The target is the flagellar assembly factor FliW from Bacillales: MNIQTKFLGEVEINLSEIITFENGLPGFQEYTKYILLGLDADLPIALLQSTEDEQIGFVVGYPFAFKQDYAFELSEEDKEQLQFEEESEAATYTVITLKENFADSTINLLAPIVINMKQKLGKQIVLQDSEKYPLRYQIAIAEGSGK

The starting antibody Fv, with heavy (HC) and light (LC) chains each numbered sequentially: VH: QVQLPESGPRLVKPSETLSLTCSVSGESIFNLRLAWTWIRQHPGKGLEWIGNISVFEKTYYSPSLKTRLTISIDTSKNQFYLRLNSATAADTAVYYCARILLIYGESRITPIGMDVWGQGTTVTVSS VL: DIVMTQSPLSLPVTPGEPASISCRSSQSVVYSNGKMFLDWYLQKPGQSPQLLIYLASKRASGVPDRFSGSGSGTYFTLKISRVEAEDVGVYYCMQVLQYPLTFGQGTKVEIK

Every structure and binding outcome here comes from computation, not experiment.

## Round 1: HC 54 and 57

Problem: What do HC Ser54Asn and Glu57Leu, both in CDR-H2, do to the starting design?

Solution: They are predicted to strengthen binding greatly, and become the current lead. HC Asn54 hydrogen-bonds to FliW Asp40, where serine had no lasting partner, and HC Tyr60 gains a bond there too. HC Leu57 rests against target Phe102, which glutamate only grazed. A nonpolar side chain plausibly suits that ring, but the mutations share the credit.

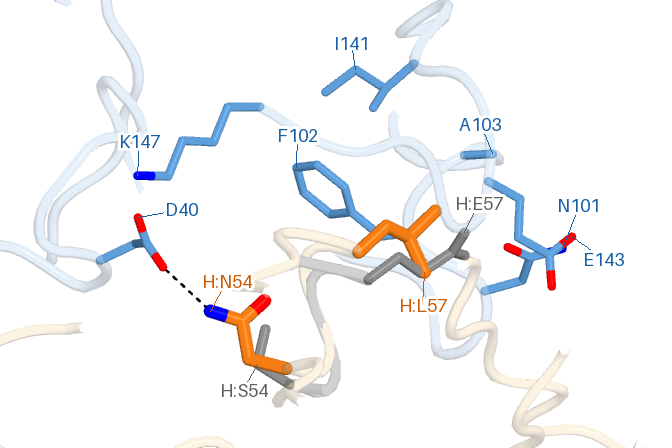
HC Ser54Asn and Glu57Leu near FliW Asp40 and Phe102, with old side chains gray, new ones orange and target residues blue. Throughout, dashed lines are the polar contacts of just the one model drawn; the discussion ignores those that don't recur across predictions.

## Round 2: HC 53, 56 and 57

Problem: How does CDR-H2 respond to HC Ile53Asn, Phe56Ile and Leu57Ile?

Solution: Computed binding goes down sharply, and no reliable pose emerges. In the current lead, HC Phe56 sits among FliW Leu39, Ile45, Leu98 and Phe102, while HC Leu57 meets Phe102 and HC Ile53 skims Gly144. Beta-branched isoleucines may fit this hydrophobic patch poorly, though Asn53 could also disturb the loop.

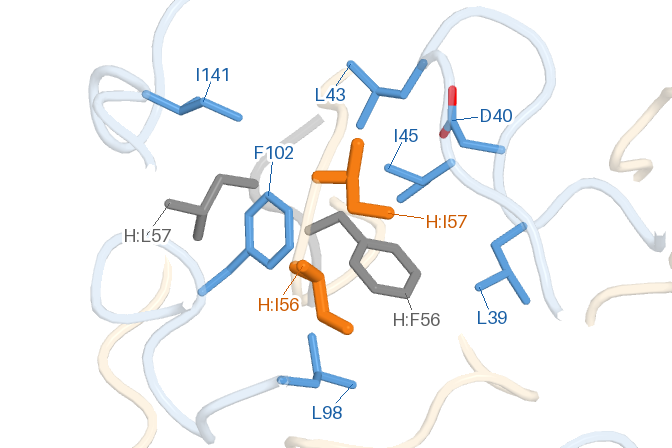
HC Phe56Ile and Leu57Ile, laid onto the earlier pose, near FliW Leu39, Ile45, Leu98 and Phe102.

## Round 3: HC 30, 104 and 105

Problem: What follows from HC Phe30Pro in CDR-H1, with Tyr104Gly and Gly105Ser in CDR-H3?

Solution: The variant comes out far behind in the prediction. HC Phe30 covered FliW Leu98, Lys99 and Glu100; proline keeps only Glu100. HC Tyr104 lay against target Leu8 and Leu39, whereas glycine hardly reaches the surface, and HC Ser105 stays peripheral. The pose shifts and HC Asn54 loses its hydrogen bond. Removing both rings probably costs nonpolar burial.

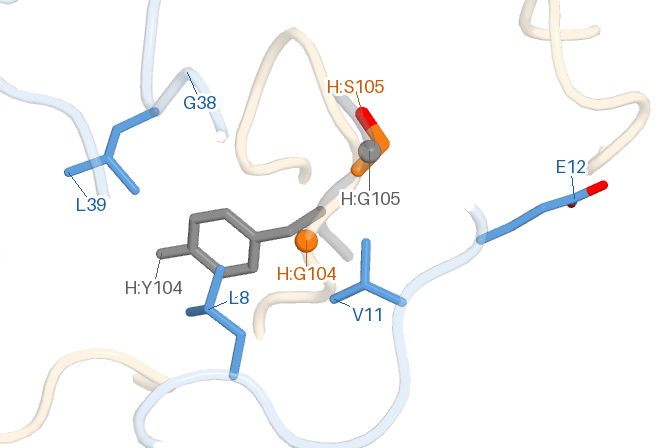
HC Tyr104Gly and Gly105Ser near FliW Leu8, Val11 and Leu39.

## Round 4: HC 106 and 108

Problem: What happens with HC Glu106Ser and Arg108Tyr in CDR-H3?

Solution: The pair is computed to be favorable and joins the current lead. HC Glu106 touched FliW Ile13 and bonded to the Asn14 backbone. Serine instead hydrogen-bonds to Glu17 and pairs backbones with Glu12, perhaps also easing repulsion from these acids. HC Tyr108 brushes target Glu12, where arginine had no stable contact, and HC Tyr104 gains Val11.

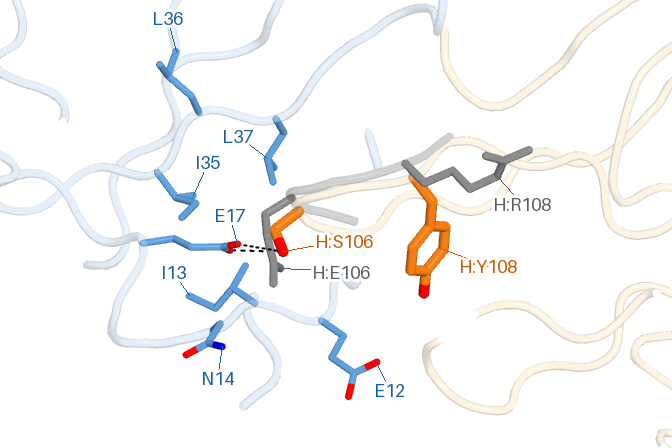
HC Glu106Ser and Arg108Tyr near FliW Glu12, Asn14 and Glu17.

## Round 5: HC 56 and 105

Problem: HC Phe56Gly takes a ring from CDR-H2, and Gly105Phe puts one in CDR-H3. What results?

Solution: This design is far less likely to bind, by the model, which cannot place it with confidence. Glycine offers no side chain to FliW Leu39, Ile45, Leu98 and Phe102, presumably leaving that patch uncovered. HC Phe105 might also crowd the spot where glycine skirted target Val11, Glu12 and Leu37.

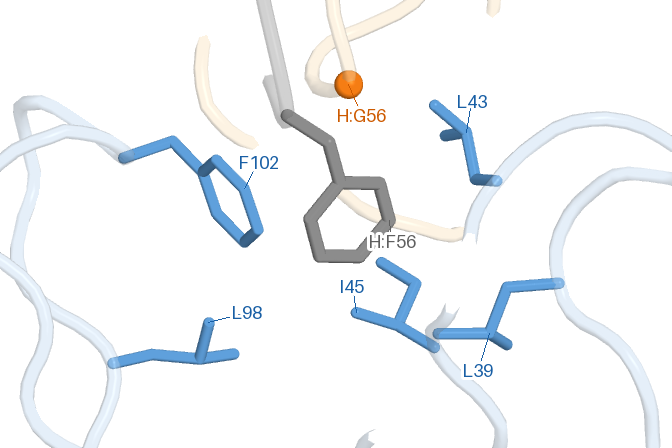
HC Phe56Gly near FliW Leu39, Ile45, Leu98 and Phe102.

## Round 6: HC 104 and 105

Problem: How do HC Tyr104His and Gly105Asn affect CDR-H3?

Solution: Computed binding is about unchanged, so the current lead stands. HC His104 keeps FliW Leu8 but gives up Val11 and Leu39, while HC Asn105 makes firmer contact with Glu12 than glycine did. Loss and gain may cancel.

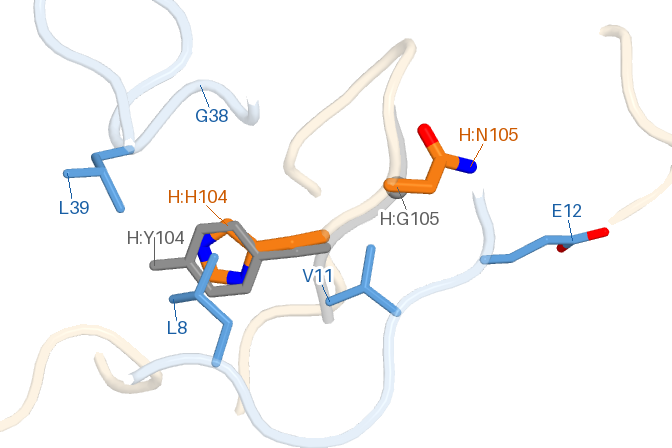
HC Tyr104His and Gly105Asn near FliW Leu8, Val11, Glu12 and Leu39.

## Round 7: HC 57, 105 and 109

Problem: What comes of HC Leu57Glu in CDR-H2, with Gly105Leu and Ile109Leu in CDR-H3?

Solution: Together they are predicted to weaken binding. HC Ile109 lay along FliW Gly38, Leu39 and Asp40; leucine reaches Leu8 and pairs backbones with Leu39. HC Leu105 finds no partner, the pose moves, and HC Asn54 releases target Asp40. HC 57 only grazes target Phe102 before and after, so no single culprit is evident.

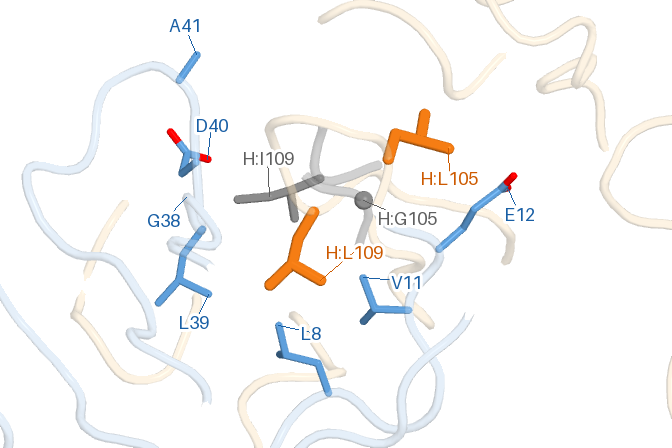
HC Gly105Leu and Ile109Leu near FliW Leu8, Gly38, Leu39 and Asp40.

## Round 8: HC 30 and 104

Problem: What do the aromatic exchanges HC Phe30Tyr and Tyr104Trp bring?

Solution: The variant comes out roughly level in the prediction and is not kept. HC Tyr30 gives up FliW Leu98 but hydrogen-bonds to the Lys99 backbone. HC Trp104 trades target Val11 and Leu39 for Leu37, Gly38 and Leu47. CDR-H3 gains backbone bonds and LC Lys35 forms a salt bridge with target Glu12, but lost contacts at HC Leu32 and Asn54 may offset these.

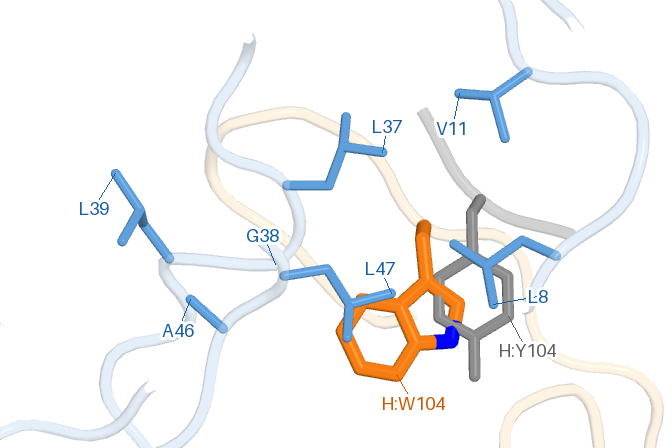
HC Tyr104Trp near FliW Leu8, Leu37, Gly38 and Leu47.

## Round 9: HC 33 and 56

Problem: Where do HC Arg33Asn in CDR-H1 and Phe56Leu in CDR-H2 take the design?

Solution: Computed binding goes down. HC Leu56 stays in the hydrophobic patch, gaining FliW Leu43 but losing Leu98. HC Asn33 keeps target Leu8, but exchanges arginine's packing against Phe7 for a bond to its backbone. HC Leu32 also loses contacts. Both smaller side chains may bury less nonpolar surface.

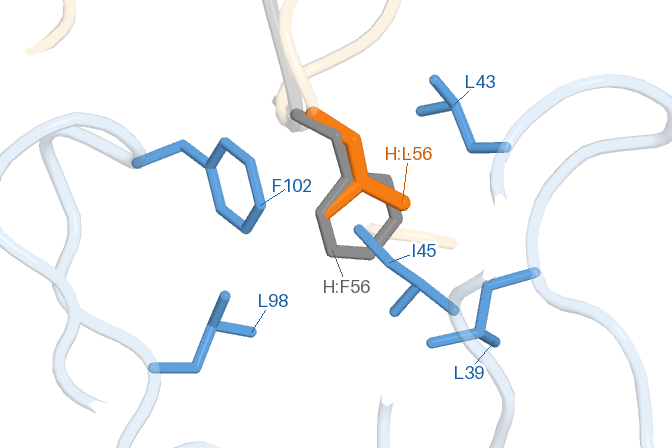
HC Phe56Leu near FliW Leu39, Leu43, Ile45, Leu98 and Phe102.

## Round 10: HC 30 and 33

Problem: How does CDR-H1 fare with HC Phe30Trp and Arg33Ser?

Solution: The combination is computed to be unfavorable. HC Trp30 loses FliW Lys99, but retains Leu98 and Glu100 and bonds to the latter's backbone. HC Ser33 scarcely reaches target Phe7 and leaves Leu8. Serine is the likelier cause, since arginine's long carbon chain can cover these hydrophobic residues.

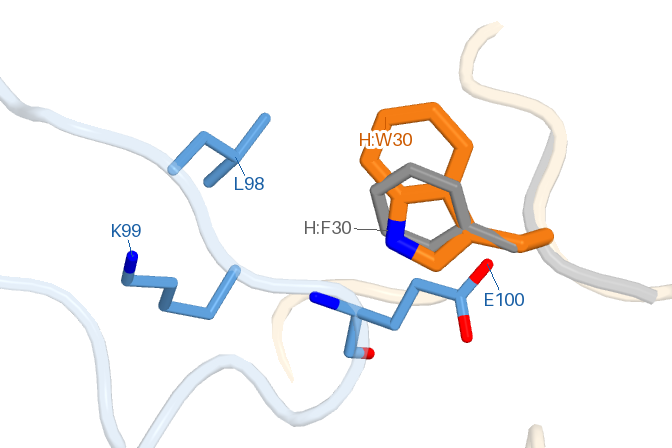
HC Phe30Trp near FliW Leu98, Lys99 and Glu100.

## Round 11: HC 30 and 108

Problem: What is the effect of HC Phe30Ile in CDR-H1 with Tyr108Ser in CDR-H3?

Solution: The design becomes less likely to bind, by the model. HC Ile30 keeps only FliW Glu100, and HC Ser108 loses tyrosine's faint contact with Glu12. HC Phe56 also leaves target Leu98, and framework HC Thr75 loses its bond to the Glu100 backbone. A ring at HC 30 may help seat this side of the interface.

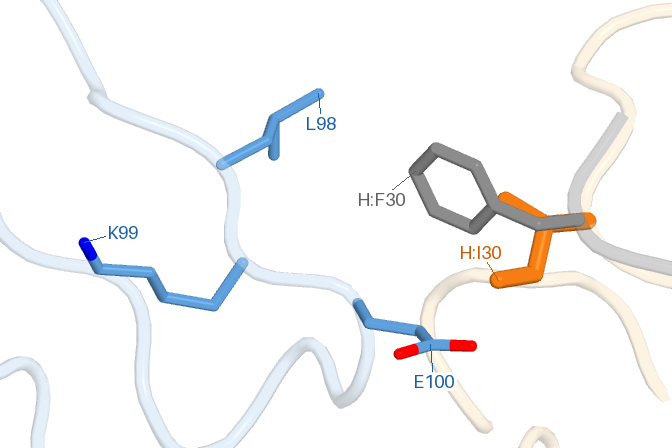
HC Phe30Ile near FliW Leu98, Lys99 and Glu100.

## Round 12: HC 55, 56 and 109

Problem: Each of HC Val55Thr, Phe56Tyr and Ile109Val is chemically conservative. What do they do together?

Solution: They are predicted to weaken binding severely, leaving no dependable pose. HC Tyr56 would bring a hydroxyl into FliW's hydrophobic patch, and HC Thr55 another where valine skimmed Phe102. Burying these could be costly. HC Val109 would also offer less surface to target Gly38 through Asp40.

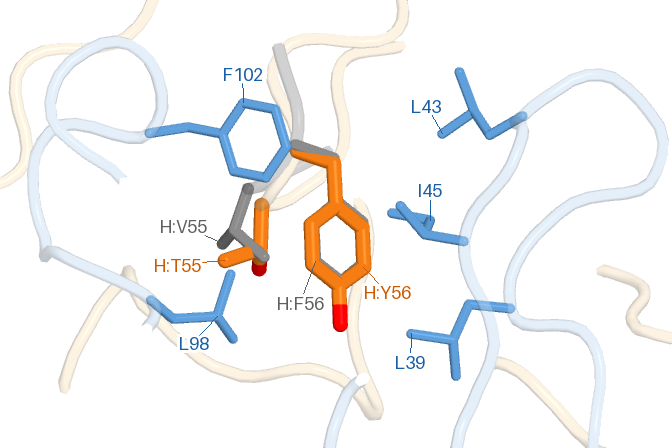
HC Val55Thr and Phe56Tyr near FliW Leu39, Ile45, Leu98 and Phe102.

## Round 13: HC 109, LC 58 and 97

Problem: What happens when HC Ile109Leu accompanies LC Lys58Asn in CDR-L2 and LC Leu97Phe in CDR-L3?

Solution: The trio comes out ahead in the prediction and enters the current lead. HC Leu109 keeps FliW Leu39, trades Asp40 for Leu8 and pairs backbones with Gly38. HC Phe56 gains target Leu43 and HC Tyr104 gains Leu37, although HC Leu32 and Asn54 lose contacts. Neither LC position holds the target before or after. Leucine may fit better here, but it also appeared in round 7, so its partners seem to matter.

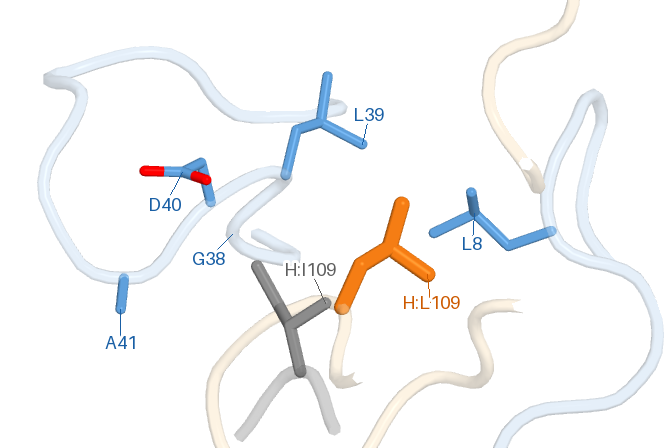
HC Ile109Leu near FliW Leu8, Gly38 and Leu39.

## Round 14: HC 60 and 105

Problem: What do HC Tyr60Lys in CDR-H2 and Gly105Leu in CDR-H3 change?

Solution: Computed binding goes down. HC Tyr60 lay against FliW Asp40 and Asp42 and hydrogen-bonded to both; lysine keeps just a salt bridge to Asp42. HC Asn54 regains target Asp40, but HC Leu105 finds no partner and HC Leu109 loses its backbone bond. Opposite charge may not replace tyrosine's fit, or leucine may distort CDR-H3.

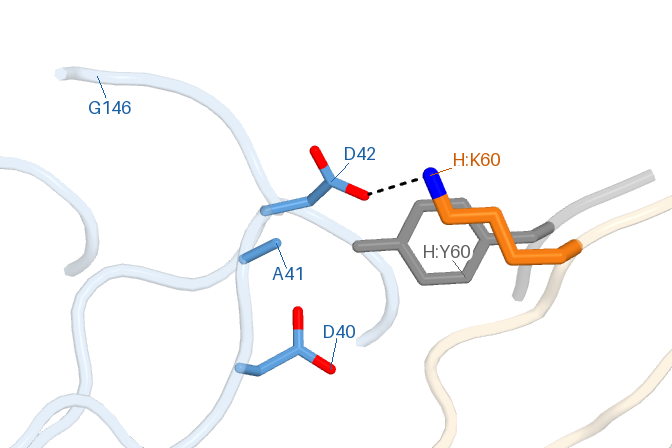
HC Tyr60Lys near FliW Asp40 and Asp42.

## Round 15: HC 33 and LC 101

Problem: What results from HC Arg33Lys in CDR-H1 and LC Leu101Phe in CDR-L3?

Solution: Predicted binding is essentially the same, and the current lead stays. HC Lys33 keeps FliW Leu8 and adds Phe7, consistent with a long side chain sufficing here. HC Asn54 regains its bond to target Asp40, while LC 101 has no lasting target contact either way.

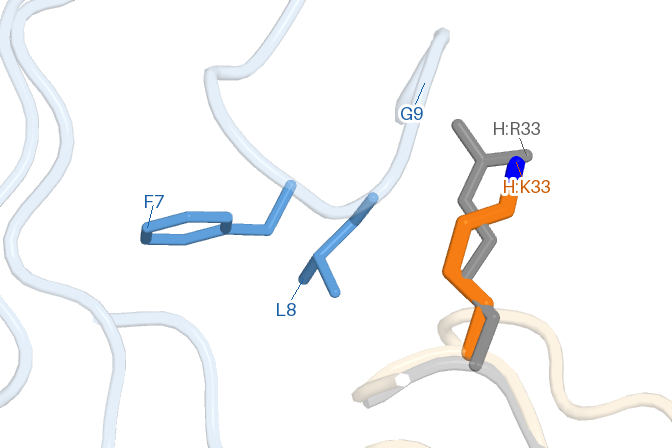
HC Arg33Lys near FliW Phe7 and Leu8.

## What FliW wants

The best design comes from round 13 and finishes far ahead of the start in the prediction. It carries HC Ser54Asn, Glu57Leu, Glu106Ser, Arg108Tyr and Ile109Leu, with LC Lys58Asn and Leu97Phe: VH: QVQLPESGPRLVKPSETLSLTCSVSGESIFNLRLAWTWIRQHPGKGLEWIGNINVFLKTYYSPSLKTRLTISIDTSKNQFYLRLNSATAADTAVYYCARILLIYGSSYLTPIGMDVWGQGTTVTVSS VL: DIVMTQSPLSLPVTPGEPASISCRSSQSVVYSNGKMFLDWYLQKPGQSPQLLIYLASNRASGVPDRFSGSGSGTYFTLKISRVEAEDVGVYYCMQVFQYPLTFGQGTKVEIK

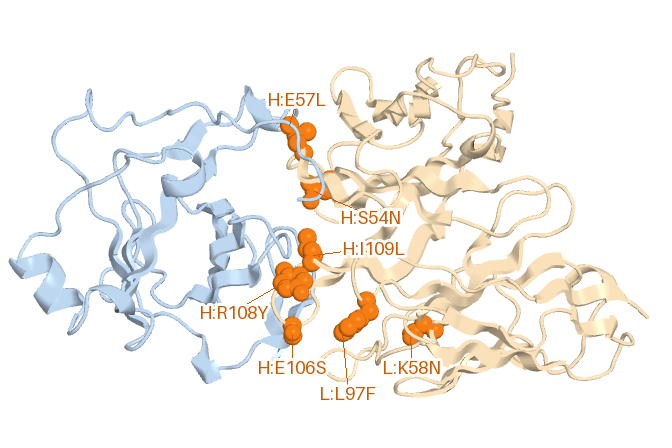
The final complex, with FliW pale blue, the binder pale orange and side chains that differ from the start as orange spheres.

The predictions favor a largely hydrophobic interface carried by the heavy chain, though no mutation was tried alone. At its center, they favor HC Phe56 among FliW Leu39, Leu43, Ile45, Leu98 and Phe102, with HC Leu57 alongside. Every variant replacing that phenylalanine falls behind.

Around it, the model prefers phenylalanine or tyrosine at HC 30 by target Lys99 and Glu100, arginine or lysine at HC 33 against Leu8, and a ring at HC 104 near Val11 and Leu37. HC Tyr60 supplies hydrogen bonds to target Asp40 and Asp42. In CDR-H3, the favored combination has small, neutral Ser106, with Tyr108 and Leu109 along target Gly38 through Ala41, where HC Ser107 and Leu109 pair backbones with Gly38.

The predictions argue against shrinking these rings to nonaromatic side chains, shortening HC 33, bringing hydroxyls into the central patch, or placing bulky hydrophobic residues at HC 105.